# Reshaping a nanobody against UPF0235 protein VDG1235_2232

A tryptophan sits on a strand of UPF0235 protein VDG1235_2232, from Verrucomicrobiota, just ahead of a short acidic loop. Together with neighboring strands and a second tryptophan on a helix, it forms the site this nanobody faces.

Target sequence: MPSSPTSQHILSVKVLPNASRSEIAGWLEDGSLKIRIQSPPQDGKANKALIAFLAKETGVSKNQISIARGETSRQKLIAFERLSSSQWQRLPRP

Starting nanobody: EVQLVESGGGTVQPGGSLRLSCEVSGTPVRIIRIGWDRQAPGKQRELVATIFLNGFIFYADSVKGRFAISRDKDKNTVYLEMNNLKPEDTAVYYCDVEYVNPGGPVLMISWGQGTQVTVSS

Predicted starting complex, target first:
């Protein structure tokens, strides 16, 4: 199987703030990944915590992650830059 | 297993338009997104546009306002309308699909063979 070099991956997420701990809660039927975030619901704080959490889960640095859409919405598109296939596959699956 | 067949590539002059089609067969259990990548000579493959099942659409900055992705809900077909084409858009365009394998929680990516788009005078 040829490897899959990619410069960018896009993840659709649904963020649930005010959680007791940050965790991936599963895949929704619409293709979004449900993520609980241990942070207040203010967009700036929850967004920073989300990026930090995803960086830890995938093993990339925070500067490789950005919010491409939905910065003030619980439903977001997250862009990952320069992600290997193995790093992408570190995300839990349903 | 999932199979993808691209069509619609060709040669056009700058400012021209093309419509790419991708037919997806062998339906996976759970599709995450369907989209288009491209690879120009000497460059890394880059994501061009993708559409998620919830209808969210992502475009690379280089194509925003010029390209439009859509999905035919009655067919497993995804389209990329490319307008105001520039020489920088010259590349092999690949349809891709990201899905969950029915036998386990593994994300899979499949690509088609690619279709050439050439923008030159």
């Amino acid at each position: 199987m040829p490897s899959s070099p990619t410069s960018q991956h896009i993840l659709s997420v649904k963020v649930l703030p005010n959680a007791s701990r940050s965790e991936i809660a599963g895949w929704l039927e619409d293709g979004s990944l449900k993520i609980r975030i241990q942070s207040p619901p203010q967009d700036g704080k929850a967004n920073k915590a989300l990026i930090a959490f995803l960086a830890k889960e995938t093993g990339v640095s925070k500067n490789q992650i950005s919010i491409a859409r939905g910065e003030t919405s619980r439903q977001k598109l997250i862009a990952f830059e320069r992600l290997s296939s193995s790093q992408w596959q570190r995300l839990p699956r349903p | 297993e999932v199979q993808l067949v691209e069509s619609g590539g060709g040669t056009v002059q700058p400012g021209g338009s093309l419509r790419l089609s991708c037919e997806v067969s062998g339906t996976p259990v759970r599709i995450i997104r369907i989209g288009w990548d491209r690879q120009a000579p000497g460059k890394q493959r880059e994501l061009v546009a993708t559409i998620f099942l919830n209808g969210f659409i992502f475009y690379a900055d280089s194509v925003k306002g010029r390209f439009a992705i859509s999905r035919d809900k009655d067919k497993n077909t995804v389209y990329l309308e490319m307008n105001n084409l520039k020489p920088e858009d010259t590349a092999v365009y690949y349809c891709d699909v990201e899905y969950v394998n029915p036998g386990g929680p593994v994300l899979m990516i499949s690509w088609g063979q690619g279709t050439q788009v050439t923008v030159s005078s």

All structures and binding outcomes here are computer predictions, not measurements. Residues are numbered sequentially along each chain, without an antibody numbering scheme.

At the start, the binder's CDR1 meets that strand tryptophan, target W27. CDR2 spans target D30 in the acidic loop and I10 and L77 on the strands, while CDR3 reaches the target's helical W88.

## Step 1: F56->K and F58->D

In this binder, F56->K with F58->D is predicted to reduce binding. Binder F56 lies against target R69, Q75 and L77, and binder F58 against target Q8, I10 and A68. The variant cannot be placed reliably, perhaps because charged groups cover leucine and isoleucine poorly. The starting design remains the running best.

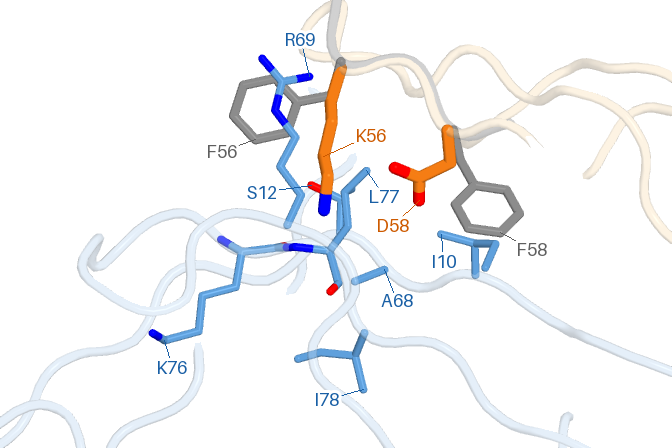
F56->K and F58->D are overlaid on the earlier pose near target I10, R69 and L77, with old side chains gray, new ones orange and target residues blue. Dashes in these pictures mark polar contacts in a single prediction; the text counts only contacts that most of the models share.

## Step 2: F58->W and L107->R

After F58->W and L107->R, the binder shows a predicted gain in affinity, and both are kept. Binder W58 still covers target Q8 and I10. In CDR3, R107 retains the contact with target W27 and adds hydrogen bonds to target Q89 and the backbone of W88 and L91. Arginine offers both a stem for packing and a polar tip, though either substitution could drive the gain.

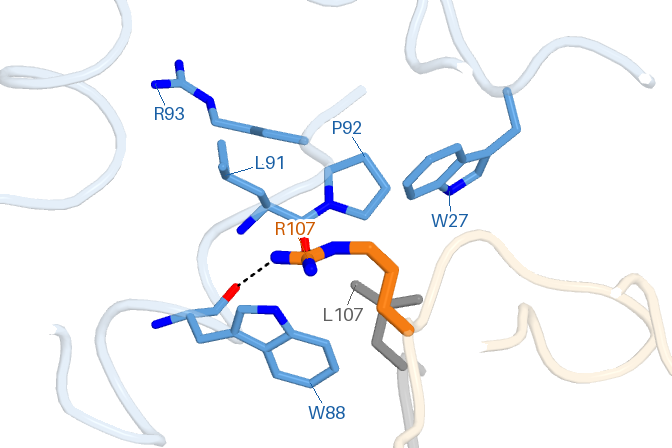
L107->R is shown with target W27, W88 and L91.

## Step 3: R33->K

In the model, R33->K renders the binder far less sticky toward the target, so arginine stays. This CDR1 residue has no lasting target contact, yet the lysine variant finds no dependable pose. The contacts do not explain the loss.

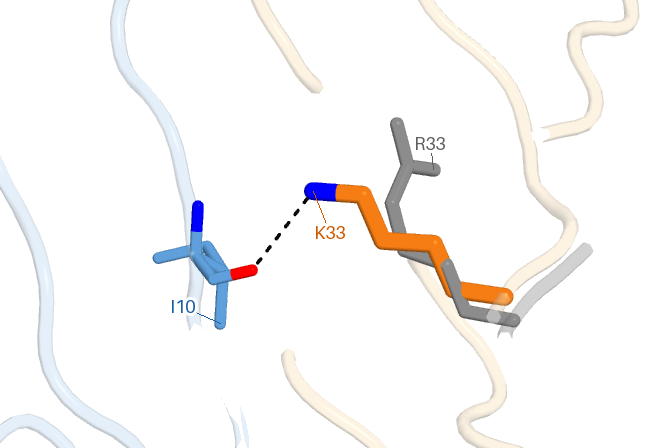
R33->K is shown near target I10.

## Step 4: F52->M and F56->S

With F52->M and F56->S, predicted binding goes down sharply, and both are discarded. The two CDR2 rings share target L77, with binder F52 also covering target I10 and S12. The variant's placement is uncertain; removing both rings may strip away too much nonpolar surface.

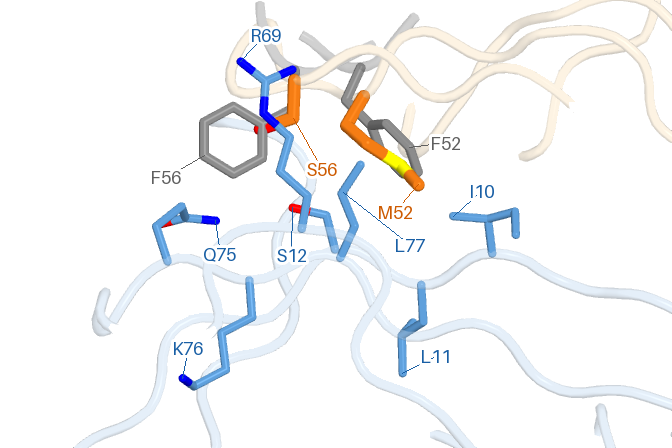
F52->M and F56->S are overlaid on the earlier pose near target I10, S12 and L77.

## Step 5: L53->Q

Predicted affinity for the L53->Q variant stays about the same, and the running best is unchanged. Either side chain rests on target D30, suggesting that this CDR2 contact need not be hydrophobic. Binder R107 loses its hydrogen bonds to target W88 and L91 at no evident net cost.

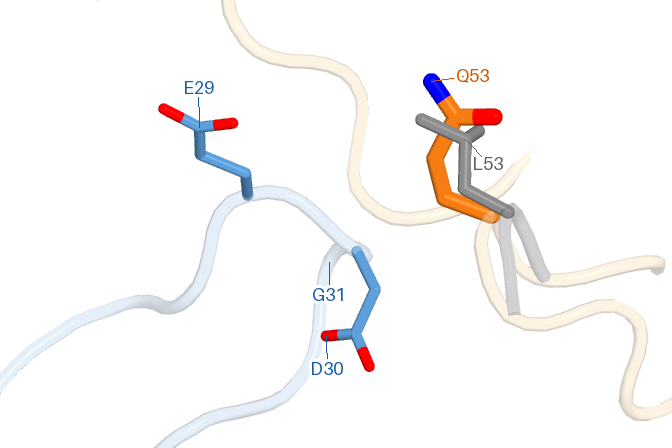
L53->Q is shown beside target E29, D30 and G31.

## Step 6: I32->F and E98->W

The variant with I32->F and E98->W is expected to lose affinity and is set aside. In CDR1, F32 presses on target G31, which isoleucine only grazes here. In CDR3, W98 stays against target W88, and both new rings reach target P94. However, the binder shifts and gives up hydrogen bonds to target L28, R69 and W88 while gaining one to I10. The added bulk may be unseating it.

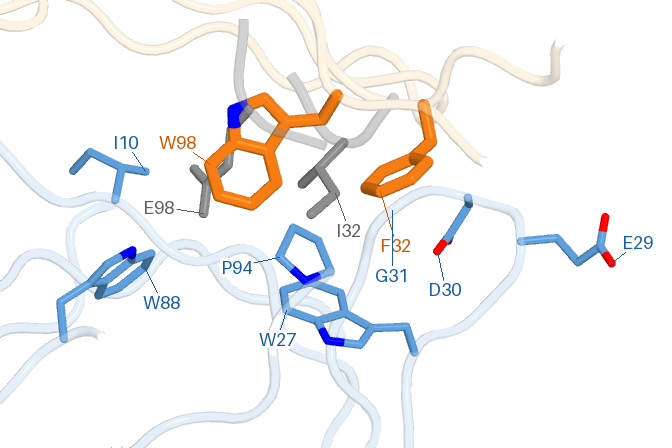
I32->F and E98->W are shown with target G31, W88 and P94.

## Step 7: N54->P

In this binder, N54->P greatly reduces predicted binding and is dropped. N54 in CDR2 hydrogen-bonds to target S12 and S32, and its backbone pairs with that of target D30. Proline has neither a polar side chain nor a backbone NH, which may be why no convincing pose emerges.

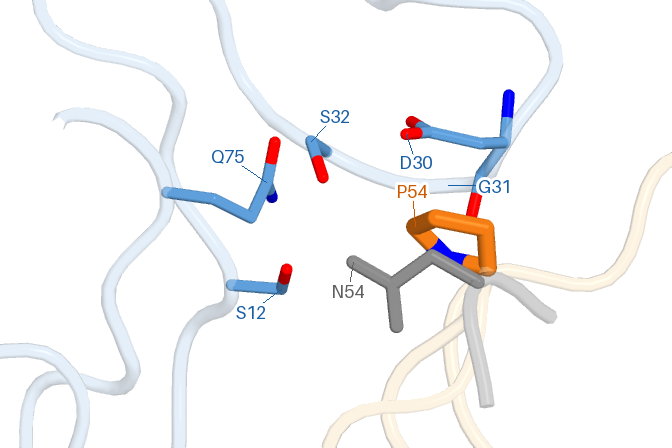
N54->P is overlaid on the earlier pose near target S12, D30 and S32.

## Step 8: V100->L

After V100->L, the binder shows a computed gain in affinity and becomes the running best. Valine at this CDR3 position makes no consistent contact, whereas leucine, one carbon longer, reaches target W27. Binder R30 also engages that tryptophan. Better coverage of its ring is the likely benefit.

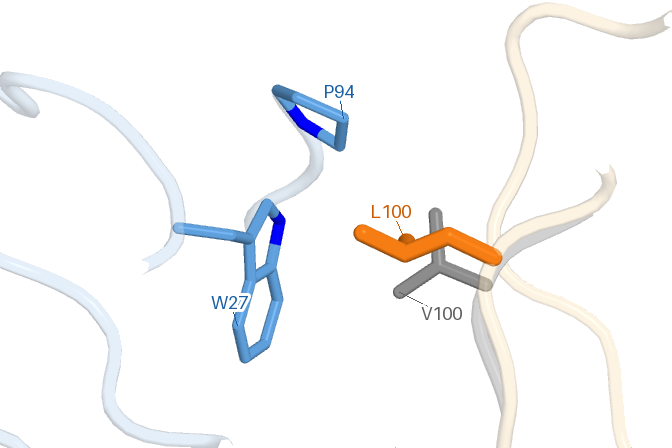
V100->L is shown with target W27 and P94.

## Step 9: L53->R, F56->L and I57->T

Together, L53->R, F56->L and I57->T render the modelled binder stickier, and all three CDR2 substitutions carry forward. Binder R53 stays on target D30 and adds a hydrogen bond to the backbone of target E29, bringing positive charge to the acidic loop. Binder L56 covers target R69, Q75 and L77, while the backbone of binder T57 bonds to R69, which isoleucine only brushes. Their separate contributions are unknown.

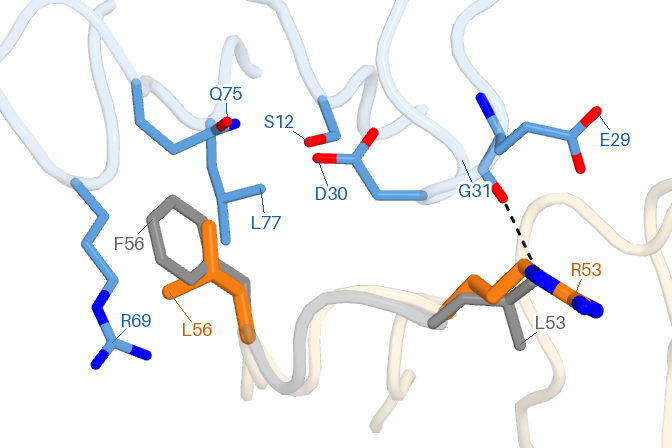
F56->L and L53->R are shown with target E29, D30, R69 and L77.

## Step 10: I32->R and F52->T

With I32->R and F52->T, predicted binding falls steeply, and neither is kept. Binder I32 sits on target W27 and G31, and binder F52 on target I10, L11, S12 and L77. The variant has no trustworthy pose, plausibly because two hydrophobic contacts turn polar at once.

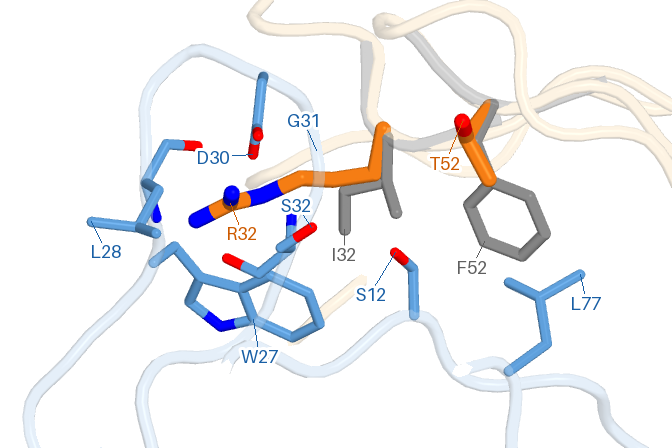
I32->R and F52->T are overlaid on the earlier pose near target S12, W27, G31 and L77.

## Step 11: N54->L

Predicted affinity for the N54->L variant goes far down, so asparagine stays. Leucine is similar in size, but its side chain cannot hydrogen-bond to target S12 or S32, and the pose becomes uncertain. Since leucine retains the backbone NH that proline lacks, the polar side chain itself appears to matter.

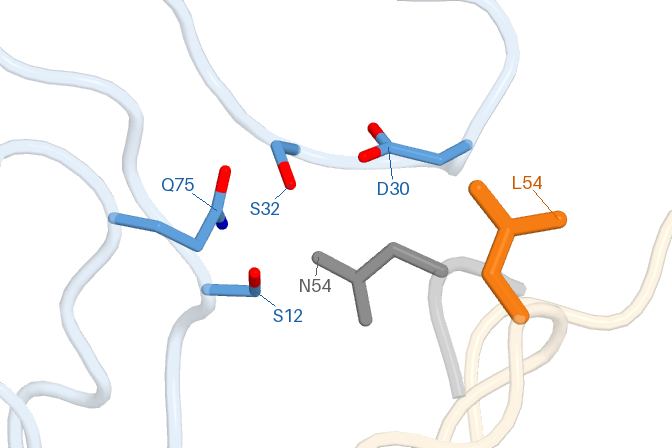
N54->L is shown with target S12, D30 and S32.

## Step 12: I32->S

The I32->S variant is expected to lose much of its affinity and is rejected. Serine gives up isoleucine's contacts with target W27 and G31, and binder L100 also leaves W27. A small polar residue seems unable to support the packing around this tryptophan.

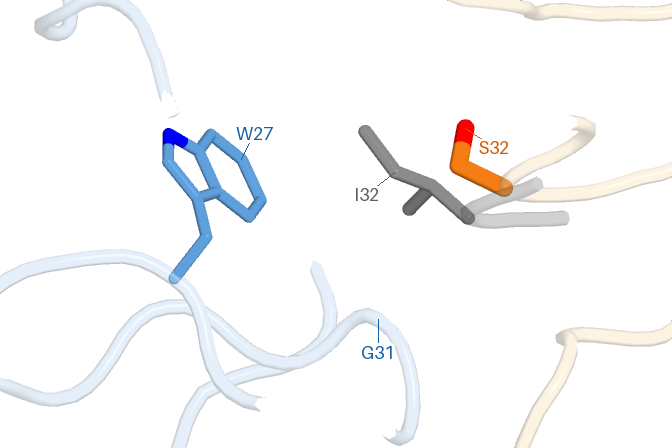
I32->S is shown with target W27 and G31.

## Step 13: I32->R

In this binder, I32->R alone is predicted to reduce binding severely, and isoleucine stays. The contacts with target W27 and G31 give way to an unresolved pose, suggesting that a long, charged side chain fits poorly here. This substitution could suffice to explain step 10.

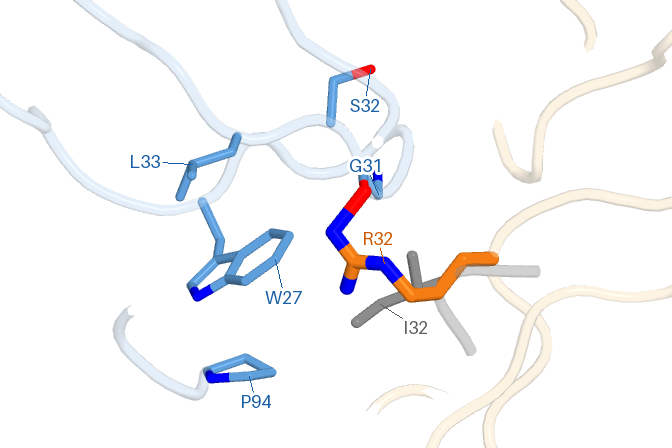
I32->R is shown with target W27, G31 and P94.

## Step 14: F52->M

After F52->M, the binder shows rough parity in predicted affinity with the running best, which keeps phenylalanine. Methionine holds target S12 and L77 but releases I10 and L11, while binder L47 gains contact with target Q8. A flexible hydrophobic residue apparently serves here. That points toward F56->S as the trouble in step 4, although the surrounding design has since changed.

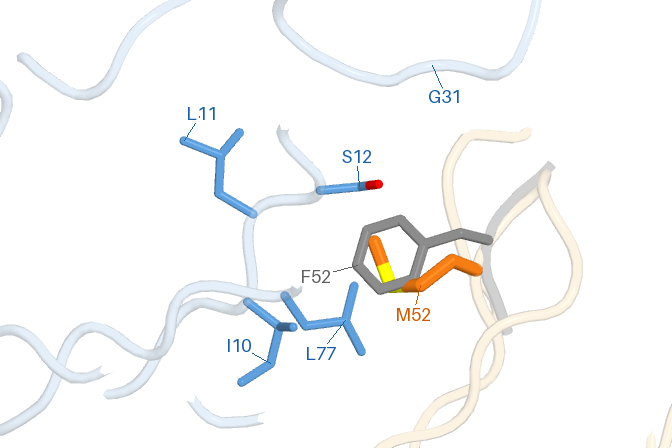
F52->M is shown with target I10, S12 and L77.

## Step 15: I32->D, P105->G and M108->L

In the model, I32->D, P105->G and M108->L render the binder far less sticky, and none is retained. In CDR3, P105 touches target P94 and M108 touches target P2 beforehand; the variant cannot be positioned with confidence. Aspartate beside target W27 is a likely culprit, given steps 12 and 13, but it is not tested alone.

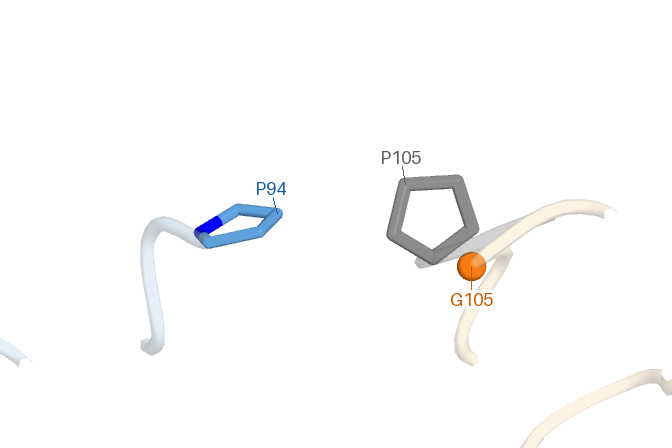
P105->G is overlaid on the earlier pose near target P94.

## Step 16: R53->Y and L100->Y

With R53->Y and L100->Y, computed binding drops markedly, so the running best stands. Binder Y53 still meets target D30 but lacks arginine's charge and its bond to target E29. Binder Y100 lies on target P94 instead of W27, and binder I32 loses W27 too. Weaker contact at either the loop or the tryptophan could be responsible.

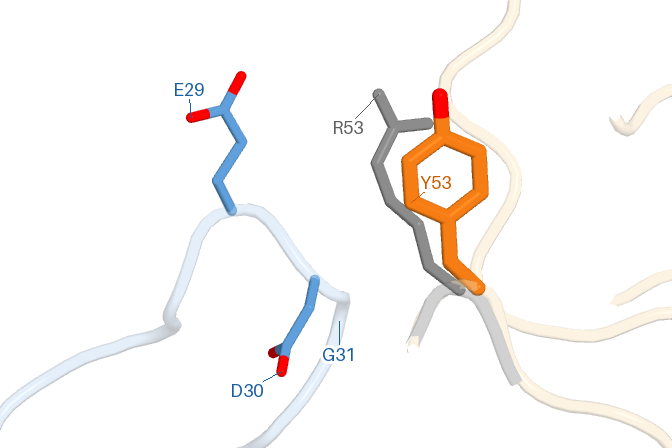
R53->Y is shown beside target E29, D30 and G31.

## Step 17: I109->Q

Predicted affinity for the I109->Q variant goes up, making it the running best. Isoleucine at this CDR3 position touches target S4, P5 and W88, whereas glutamine has no persistent partner. Contacts are only lost, so they leave the gain unexplained.

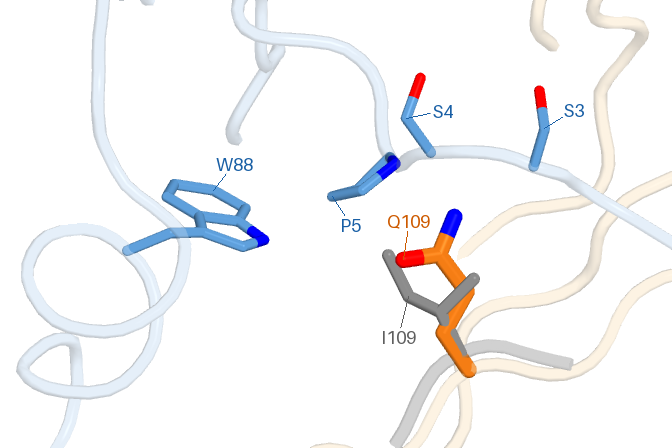
I109->Q is shown with target S4, P5 and W88.

## Step 18: R53->K and N54->T

The variant with R53->K and N54->T is expected to lose affinity and is not kept. Binder K53 reproduces arginine's contacts. Binder T54 still touches target D30 but loses the hydrogen bonds to target S12, S32 and D30, making it the likelier cause.

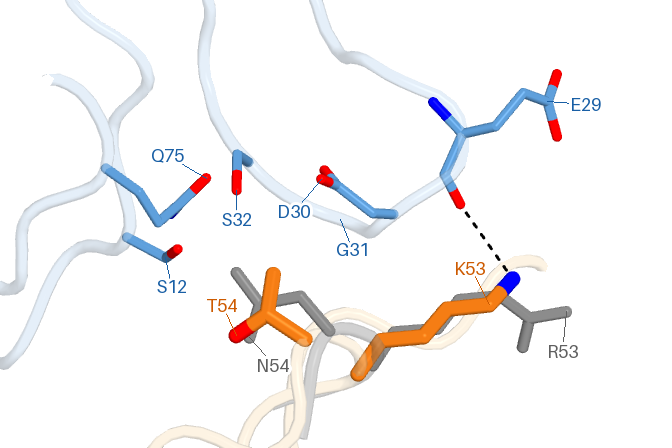
R53->K and N54->T are shown with target S12, E29, D30 and S32.

## Step 19: V106->L

In this binder, V106->L does not appreciably alter predicted binding, so valine stays. Valine only skims target P94 and leucine makes no stable contact, suggesting that this CDR3 side chain contributes little.

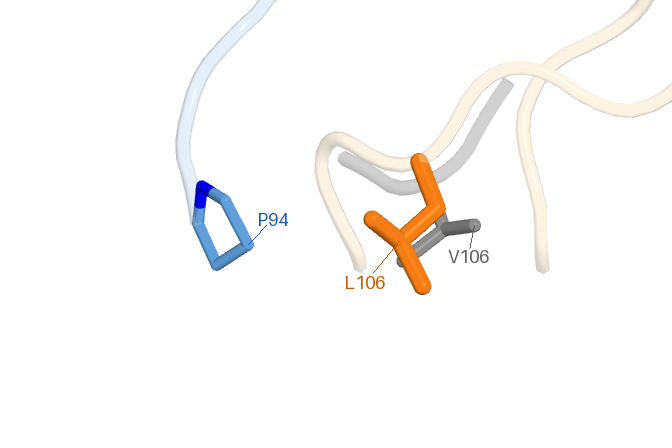
V106->L is shown near target P94.

## The final design

The overall best comes from step 17 and is predicted to bind far better than the start. It carries L53->R, F56->L, I57->T, F58->W, V100->L, L107->R and I109->Q.

Final sequence: EVQLVESGGGTVQPGGSLRLSCEVSGTPVRIIRIGWDRQAPGKQRELVATIFRNGLTWYADSVKGRFAISRDKDKNTVYLEMNNLKPEDTAVYYCDVEYLNPGGPVRMQSWGQGTQVTVSS

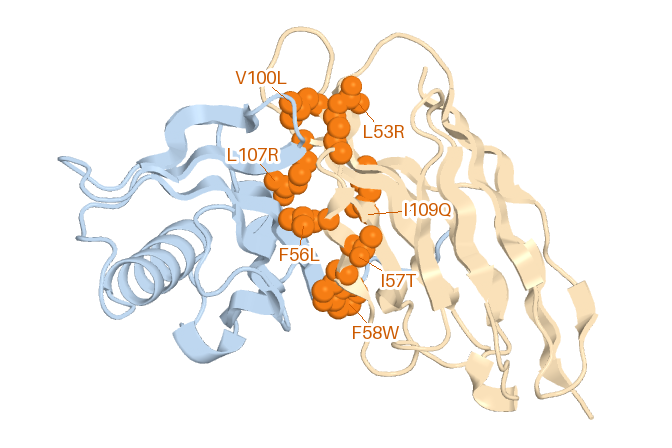
The final complex shows the target in pale blue and the binder in pale orange, with side chains that differ from the start as orange spheres.

## What this target wants from a binder

Around target W27, the predictions favor medium-sized aliphatic side chains: isoleucine at binder position 32 and leucine at 100. Across target I10 and L77, they favor hydrophobic cover, with phenylalanine or methionine at binder position 52, leucine or phenylalanine at 56, and an aromatic ring at 58.

At the acidic loop, the preferred anchor is binder N54, which links target S12, S32 and D30. Binder R53 and R107 hydrogen-bond to the target backbone, though each arrives alongside other substitutions. Binder R33 and Q109 are also favored, for reasons the contacts do not reveal.

The predictions argue against small polar or charged residues at binder position 32 and against replacing N54. Less certainly, since these substitutions come in combination, they disfavor polar or charged residues at binder positions 56 and 58 and bulky rings at 32, 53, 98 and 100.